# Substitutions in an antibody Fv against a Streptomyces aldolase/citrate lyase family protein

Target sequence: MTSETRENGLSTTPLTWLYVPGDRPARVEKALSAGADVVLVDLEDAVASDGKEYARAAVVELLSEPVPVPVHVRVNHLDGPWGAHDVAALAGLPHLSGLRLPKSRGPEDVRRAAVACGGAPVPELYPILE

Starting Fv: VH: QVQLVQSGAEVKKPGASVKVSCKASGYTFTSLKINWVRQAPRQGLEWMGMINPSNGETRYAQKFKDRVTMTRDTSTSTVYMELSSLRSEDTAVYYCARQRYREYAIYMAYWGQGTLVTVSS VL: DIVMTQTPLSLSVTPGQPASISCRSSESLVDSDGDDQLYWYLHKPGQPPQLLIYLASIRRSGVPDRFSGSGSGTDFTLKISRVEAEDVGVYYCMQGLEYPLTFGGGTKVEIK

Structure prediction before any mutation:
């Protein structure tokens, strides 16, 4: 279980985050009931290349039903073979709280993610600058 | 959304066969196994078998092994369950159901609407 | 085959009162990840079975919190803290550890 505090100069309300590989959907479901404030499901570094398509499909299905806590998904890099497919599959899911965009270099990557949504409602996008 | 839509009710005579279809939609058809479960009147739920649509591999409950055949057609995203040499005891509602995940969480979260098969002389 | 034994066979419950259903397996249902592969279904007439609880204790989305599952290994319990008219039906436990998948014999819950 991972705990994280974010500050913007206004408030310091700690949130507990539980980080779970997306290719372990039974563990994701257990994490959803474990008492964390947010669950982060990873399709990127925690998932081997041969598991990425399965992980995407499992997370899409999970997020097609209501979830008890906010769920964020970290998608694969948009320059790679999976990232645009991840975004397209997840965009518009009614129970998704946000997408995390790894290795973002600036506003262009956020625009690329929004375009990859393909006309579906664009979810909250969280670039991870490195 | 995940949907499993089954063929309609059937009435059969003893000794005949029945073939029930289950059309899947809302997911990648070949990615997850489909199970068949039945319930006879005044009886419990009974697992009959499963099919892996990616390769056609099947497993059958021992009770049905010699009379059941499960197949799939990937071009129409449909699985079939055929039960032969029907007896009156085979009168039941037959369900197809999809597991939710590939491994270590084999359970049936999505069910077809059921198909009543009546076997009577 | 893993045999699933359910008790009682039926319950007649005054509305608002609790109900408890027991399920025992002939073998441990703990998988290699440490999860109990035990599932609870409710089967109402004219509808397909509905999944209520998965992995012994986790409520499926949309299932009221008056339903709870507990237990591990070979002994499991489904509890309904306050039975309502919509809870009438036959409850089944099922093991998902290995093929053949096997169900308990069912527990019919009625309102008296």
């Amino acid at each position: 279980m991972t705990s994280e505090t974010r500050e913007n100069g206004l408030s310091t309300t700690p949130l507990t985050w539980l980080y779970v590989p997306g290719d372990r959907p039974a563990r994701v479901e257990k994490a959803l009931s474990a008492g964390a404030d947010v669950v982060l499901v990873d399709l990127e570094d925690a998932v081997a290349s041969d598991g990425k398509e399965y992980a995407r499909a499992a997370v899409v299905e999970l997020l097609s039903e209501p979830v008890p806590v906010p769920v964020h998904v970290r998608v694969n890099h948009l320059d790679g073979p999976w990232g645009a497919h991840d975004v397209a599959a997840l965009a518009g899911l009614p129970h998704l709280s946000g997408l995390r965009l790894p290795k973002s270099r600036g506003p262009e990557d956020v625009r690329r993610a929004a375009v990859a949504c393909g006309g579906a409602p664009v979810p909250e996008l969280y670039p991870i600058l490195e | 959304q995940v949907q499993l839509v089954q063929s309609g009710a059937e009435v059969k005579k003893p000794g005949a066969s029945v073939k029930v279809s289950c059309k899947a939609s809302g997911y990648t058809f070949t990615s997850l196994k489909i199970n068949w479960v039945r319930q006879a009147p005044r009886q419990g739920l009974e697992w009959m078998g499963m099919i892996n649509p990616s390769n056609g591999e099947t497993r059958y409950a021992q009770k049905f092994k010699d009379r059941v055949t499960m197949t799939r057609d990937t071009s129409t995203s449909t699985v079939y369950m055929e039960l032969s040499s029907l007896r009156s005891e085979d009168t039941a509602v037959y369900y197809c159901a999809r597991q939710r995940y590939r491994e270590y969480a084999i359970y049936m979260a999505y069910w077809g609407q059921g198909t009543l098969v009546t076997v009577s002389s | 085959d893993i045999v699933m034994t359910q008790t009682p066979l039926s319950l007649s419950v005054t509305p608002g009162q609790p109900a408890s259903i027991s399920c025992r397996s002939s073998e441990s249902l703990v998988d290699s990840d440490g999860d109990d592969q035990l599932y609870w279904y409710l089967h109402k007439p004219g509808q397909p079975p509905q999944l209520l609880i998965y992995l012994a204790s986790i409520r499926r989305s949309g299932v009221p919190d008056r339903f709870s599952g507990s237990g591990s290994g070979t002994d499991f319990t489904l509890k309904i803290s306050r039975v309502e008219a919509e809870d009438v039906g036959v409850y089944y436990c099922m093991q998902g550890l290995e093929y053949p998948l096997t169900f308990g014999g069912g527990t019919k819950v009625e309102i008296k």

The target is an aldolase/citrate lyase family protein from Streptomyces, and the sequence may represent one domain of it. Numbering runs sequentially along each chain, without an antibody numbering scheme. Binder residues carry the prefix VH or VL. All structures and outcomes here are computed, and none comes from a measurement.

The site consists mainly of two helical stretches. One, with the loop residue just before it, presents target R24, P25, A26, R27, E29 and K30 and is largely basic. The other presents target Y54, A58 and E61 and leads into a loop carrying E65 and P66, making this side acidic.

In the starting model, CDR-L1 faces the basic residues, CDR-L2 reaches target K30, E65 and P66, and CDR-H3 spans both helices. Each mutant is compared with the baseline, the best design up to that point.

## 1. VL D35N

With VL D35N in CDR-L1, the Fv is predicted to bind better. The aspartate lies against target K30 and forms a salt bridge with it, whereas the neutral asparagine rests on target A26. Elsewhere, VH L32 meets target E61, and VH R100 gains hydrogen bonds to the backbone of target E61 and L62. Hydrogen bonds from VH R102 to target Y54 and from VH Y107 to target E29 disappear.

A neutral residue may suit the alanine's nonpolar surface better than a charged one does, although the shifts in VH could also contribute. This mutant becomes the baseline.

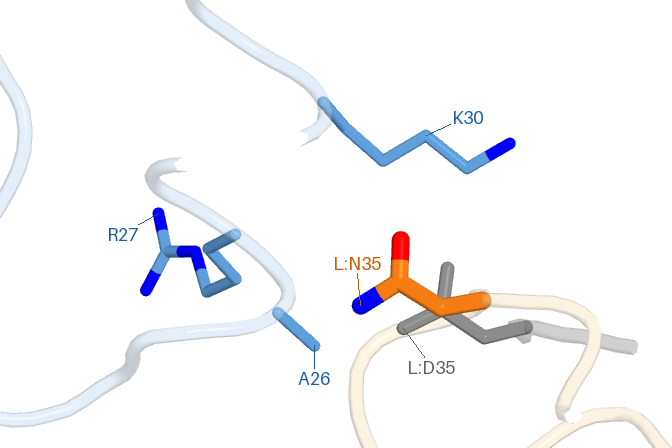
VL D35N is shown with the old side chain in gray, the new one in orange, and target A26, R27 and K30 in blue. Each close-up shows one of several predicted models, with close polar atoms joined by dashes; the text counts only contacts that most of the models share.

## 2. VH Y110R

The substitution VH Y110R, at the end of CDR-H3, is predicted to destabilize the complex severely. In the baseline, the tyrosine donates a hydrogen bond to target E65. Arginine could in principle pair with that glutamate, but the mutant cannot be placed reliably on the target. The ring may support the base of the loop in a way that a flexible, charged chain cannot. The tyrosine stays.

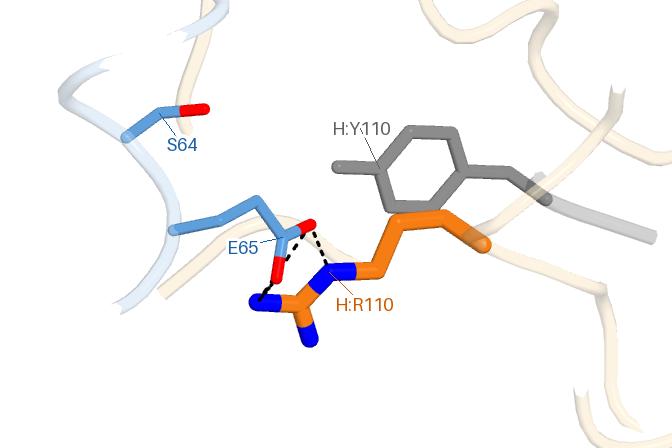
VH Y110R is shown beside target S64 and E65.

## 3. VH Y104K

The modelled interaction gets much weaker with VH Y104K in CDR-H3. The tyrosine sits against target P25 and Y54, ring-shaped side chains that make natural partners for an aromatic group. Lysine offers a narrow chain and a positive charge, probably a poor match for that surface. The mutant's binding geometry is too uncertain to confirm this, and the baseline is unchanged.

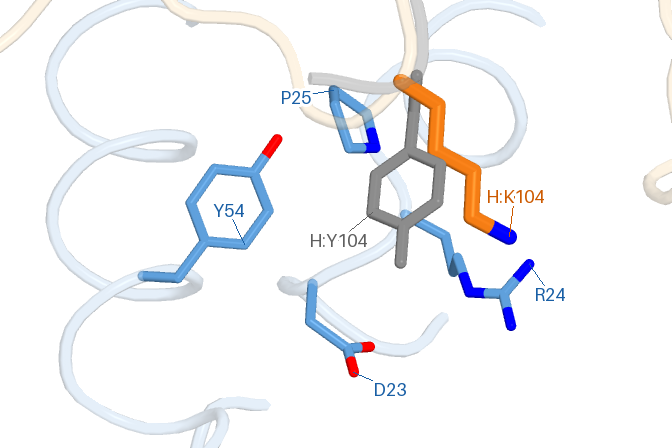
VH Y104K is laid onto the earlier design's pose, with target D23, R24, P25 and Y54.

## 4. VL D33E

The mutant carrying VL D33E in CDR-L1 is predicted to bind far worse. The aspartate forms a salt bridge with target R24 and leans on target R27. Glutamate keeps the charge and adds one methylene group, yet no dependable model of the complex emerges. This suggests that the placement of the carboxylate matters, so that even a conservative substitution can be costly. VL D33 is retained.

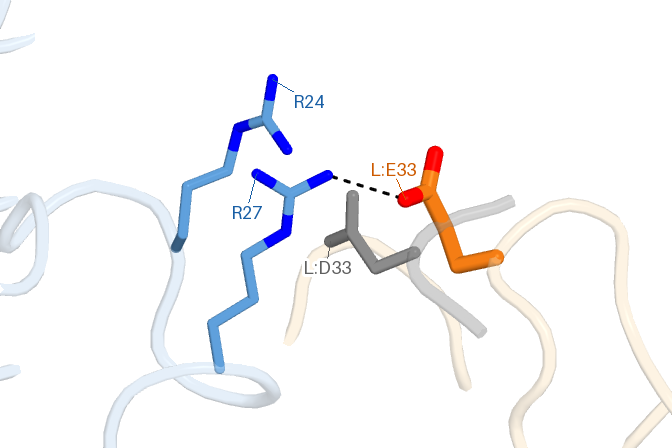
VL D33E appears with target R24 and R27.

## 5. VH E103M

VH E103M, in the middle of CDR-H3, makes the modelled interaction much weaker. The glutamate lies against target Y54 and shares a backbone hydrogen bond with it. Methionine often packs well on aromatic rings, but here the pose becomes uncertain. Since the glutamate has no salt bridge with the target to lose, its contacts do not readily explain so large an effect. The substitution is dropped.

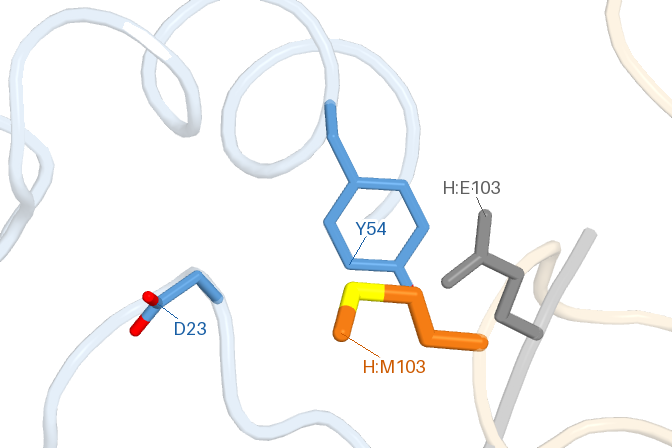
VH E103M is drawn with target D23 and Y54.

## 6. VH R98E

Reversing a charge at the base of CDR-H3 with VH R98E is predicted to destabilize the complex greatly. The arginine forms a salt bridge with target E61. A glutamate cannot make that bridge and would put one acid near another. Repulsion is a plausible cause, though there is no trustworthy pose in which to examine it. The baseline keeps its arginine.

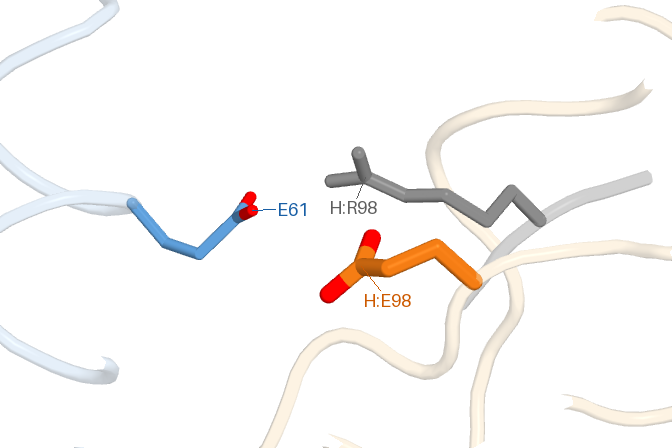
VH R98E is shown with target E61.

## 7. VL S57D

The modelled interaction gets stronger with VL S57D in CDR-L2. The serine only grazes target K30, while the aspartate forms a salt bridge with it. No other contacts change, so the new ion pair is the likely source of the gain. The lysine that lost an acidic partner in mutant 1 now has one on a different loop. VL S57D joins VL D35N in the baseline.

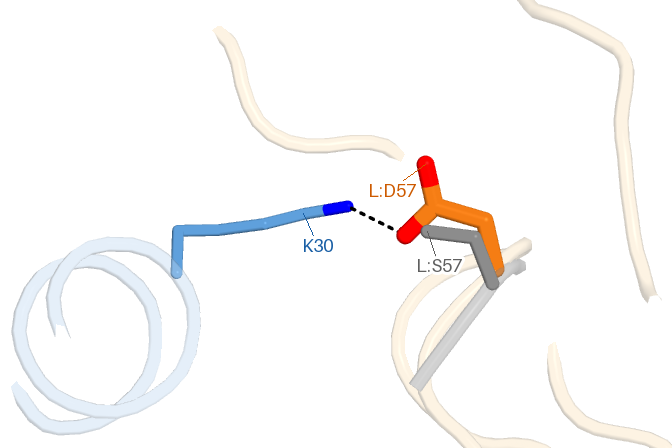
VL S57D appears beside target K30.

## 8. VH Y101N

With VH Y101N in CDR-H3, the Fv is predicted to bind much worse. The tyrosine spans both helices, touching target P25, E29, A58 and E61 and hydrogen bonding to E29. Asparagine keeps the hydrogen bond, but its packing shrinks to target P25 alone.

The neighbors shift too. VH R102 meets target A58 and takes over the salt bridge to target E61 from VH R98, while VH E103 and VH Y104 lose their packing against target Y54 and P25, respectively. Because the hydrogen bond survives, the ring's broad surface appears to be the important feature. VH Y101 remains.

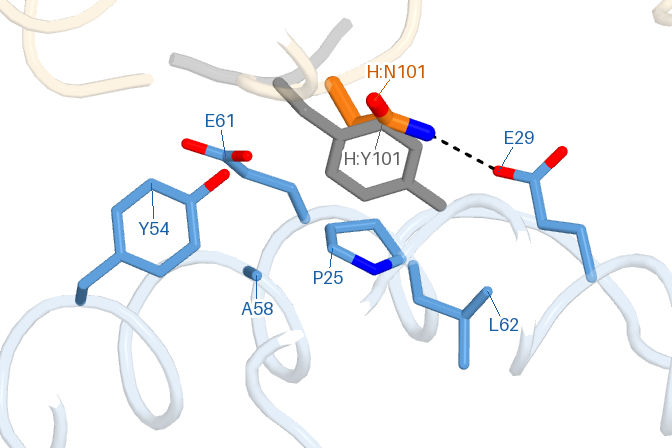
VH Y101N is shown among target P25, E29, Y54, A58, E61 and L62.

## 9. VL D33N

VL D33N is predicted to destabilize the complex strongly. Asparagine is about the size of aspartate but cannot form its salt bridge with target R24, and the mutant has no well-defined placement on the target. Read alongside mutant 4, this suggests that the position needs both a negative charge and a short side chain next to target R24 and R27. The baseline stands.

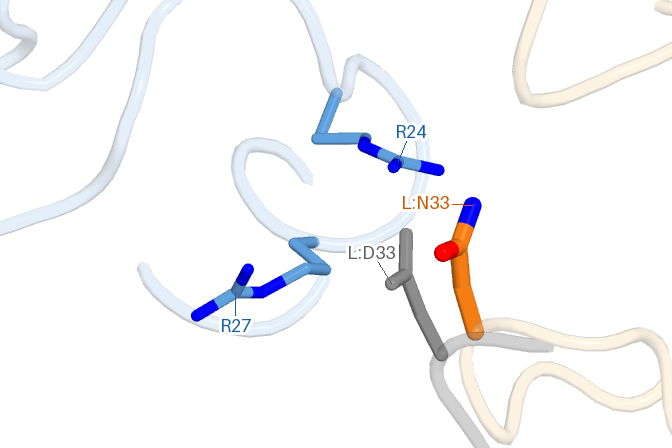
VL D33N is laid onto the earlier design's pose, with target R24 and R27.

## 10. VL N35I

The CDR-L1 substitution VL N35I is predicted to stabilize the complex. Asparagine touches only target A26, whereas isoleucine also reaches target R27 and K30. In addition, VH Y101 extends to target L62 and VH Y104 to target R24, while VL L55 loses its packing against target K30.

Arginine and lysine carry their charges on long hydrocarbon stems, so a basic patch can still offer a nonpolar surface. That would account for the order at this position, with asparagine ahead of aspartate and isoleucine ahead of both. The baseline now carries VL I35 and VL D57.

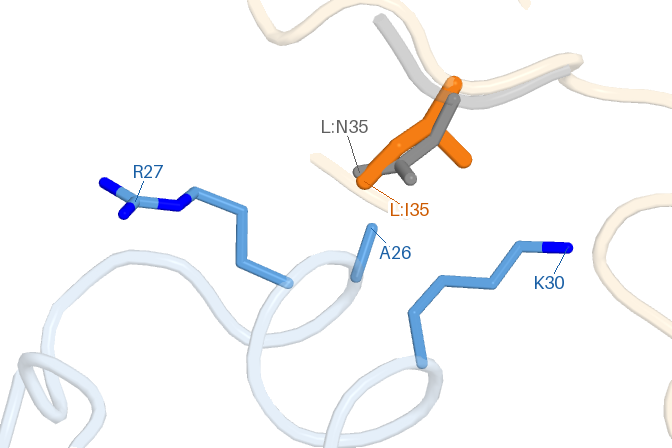
VL N35I is drawn with target A26, R27 and K30.

## 11. VH E103V

The mutant with VH E103V is predicted to bind far worse. Valine keeps the packing and backbone hydrogen bond with target Y54, and adds contact with target A57 and A58 and a backbone hydrogen bond with target E61. VH R102, VH Y104 and VL D33 also gain hydrogen bonds. However, VH L32 leaves target E61, and the salt bridges from VH R98 to target E61 and from VH R100 to target E29 break.

Added contacts therefore need not mean a better design. As methionine also fares poorly here, the glutamate may help to hold CDR-H3 in a shape that these nonpolar residues disturb. It stays in the baseline.

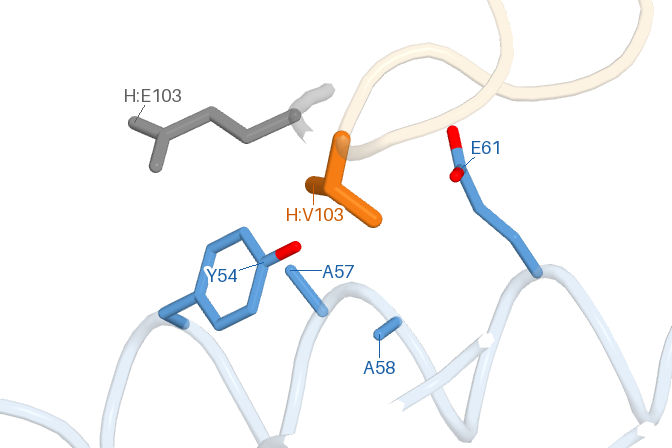
VH E103V appears with target Y54, A57, A58 and E61.

## 12. VH Y107H

Predicted binding is essentially unchanged by VH Y107H in CDR-H3. The tyrosine only brushes target E29, and histidine makes no lasting contact with the target. VH R100 gains packing against target E61 as VH L32 loses it, and VL L55 moves off target E29. The position seems to contribute little directly, and the substitution is not carried forward.

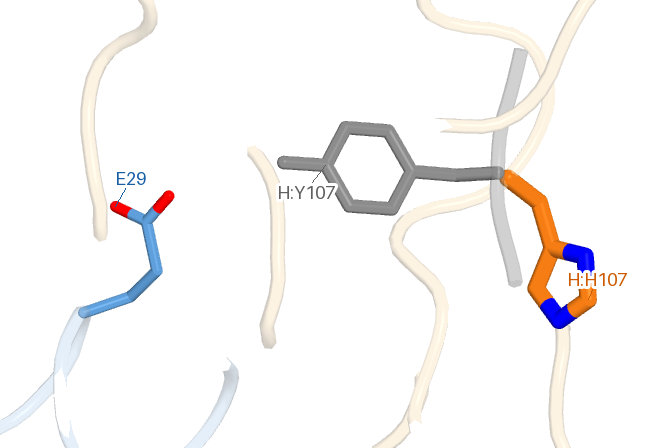
VH Y107H is shown with target E29.

## 13. VH L32R

The modelled interaction gets weaker with VH L32R in CDR-H1. Leucine rests against target E61. Arginine does the same and adds a hydrogen bond to that residue's backbone, but forms no salt bridge with it.

Meanwhile, VH R98 switches its salt bridge from target E61 to E65, VH R100 loses its bridge to target E29, and VH Y101 leaves target P25, although VH R102 and VH Y104 gain hydrogen bonds. Another long, basic side chain may crowd a glutamate that already has a partner. The leucine is kept.

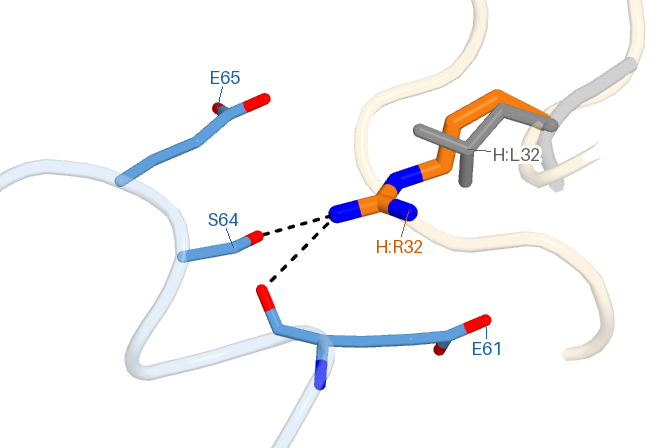
VH L32R is shown with target E61, S64 and E65, with the old binder laid onto the new pose.

## 14. VH A105P

With VH A105P in CDR-H3, the Fv is predicted to bind better. Alanine scarcely reaches target A26, whereas the proline ring fits against both target P25 and A26. VH R100 exchanges its salt bridge with target E29 for one with target E61. VH E103 loses its backbone hydrogen bond with target Y54, and VH Y104 withdraws from target R24.

Proline adds nonpolar surface and restricts the backbone, and either effect could underlie the gain. The substitution enters the baseline.

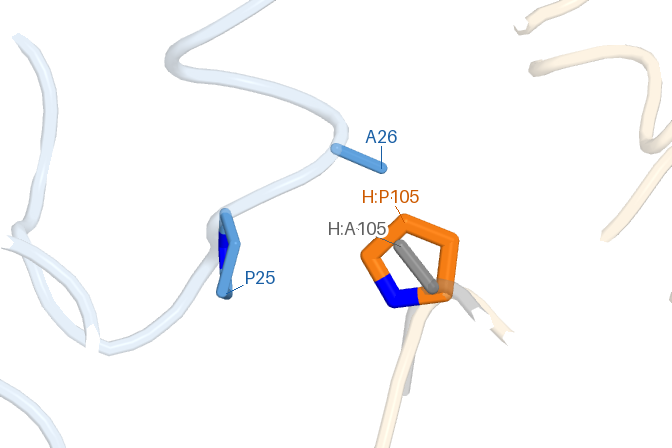
VH A105P is drawn beside target P25 and A26.

## 15. VL L97V

VL L97V in CDR-L3 leaves the modelled interaction about as strong as before. Neither leucine nor valine makes a persistent contact with the target, which is consistent with the lack of effect. The baseline keeps VL L97.

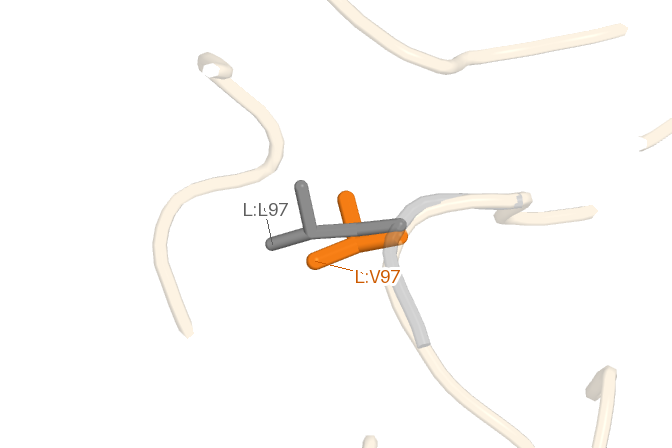
VL L97V is shown with no target residue close enough to be drawn.

## The resulting design

The best design overall is mutant 14, which differs from the starting Fv by VH A105P, VL D35I and VL S57D. It is predicted to bind far better than the start, and its interface is modelled with confidence.

Final Fv: VH: QVQLVQSGAEVKKPGASVKVSCKASGYTFTSLKINWVRQAPRQGLEWMGMINPSNGETRYAQKFKDRVTMTRDTSTSTVYMELSSLRSEDTAVYYCARQRYREYPIYMAYWGQGTLVTVSS VL: DIVMTQTPLSLSVTPGQPASISCRSSESLVDSDGIDQLYWYLHKPGQPPQLLIYLADIRRSGVPDRFSGSGSGTDFTLKISRVEAEDVGVYYCMQGLEYPLTFGGGTKVEIK

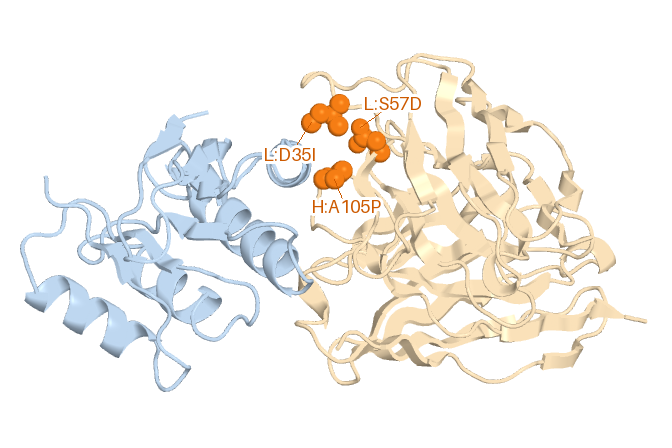
The whole final complex is shown with the target in pale blue, the binder in pale orange, and the side chains that differ from the start as orange spheres.

## What the target asks of a binder

At the center of the site, the predictions favor rings. VH Y101 links the two helices and hydrogen bonds to target E29, while VH P105 covers target P25 and A26. Tyrosine is also strongly preferred to lysine at VH 104, although it is not among the final model's direct contacts.

On the basic side, they favor aspartate at VL 33 for target R24 and at VL 57 for target K30, with a nonpolar side chain at VL 35 against target A26, R27 and K30. On the acidic side, they favor arginine at VH 98 and leucine at VH 32 next to target E61, and tyrosine at VH 110 next to target E65. VH R100, VH R102 and VL R60 also form salt bridges on this side, but no mutant tests them.

The substitutions tried at VH 107 and VL 97 make little difference. The predictions argue against lengthening or neutralizing VL D33, reversing the charge of VH R98, shrinking VH Y101, making VH E103 nonpolar, or placing arginine at VH 32 or VH 110 simply because a target glutamate is nearby.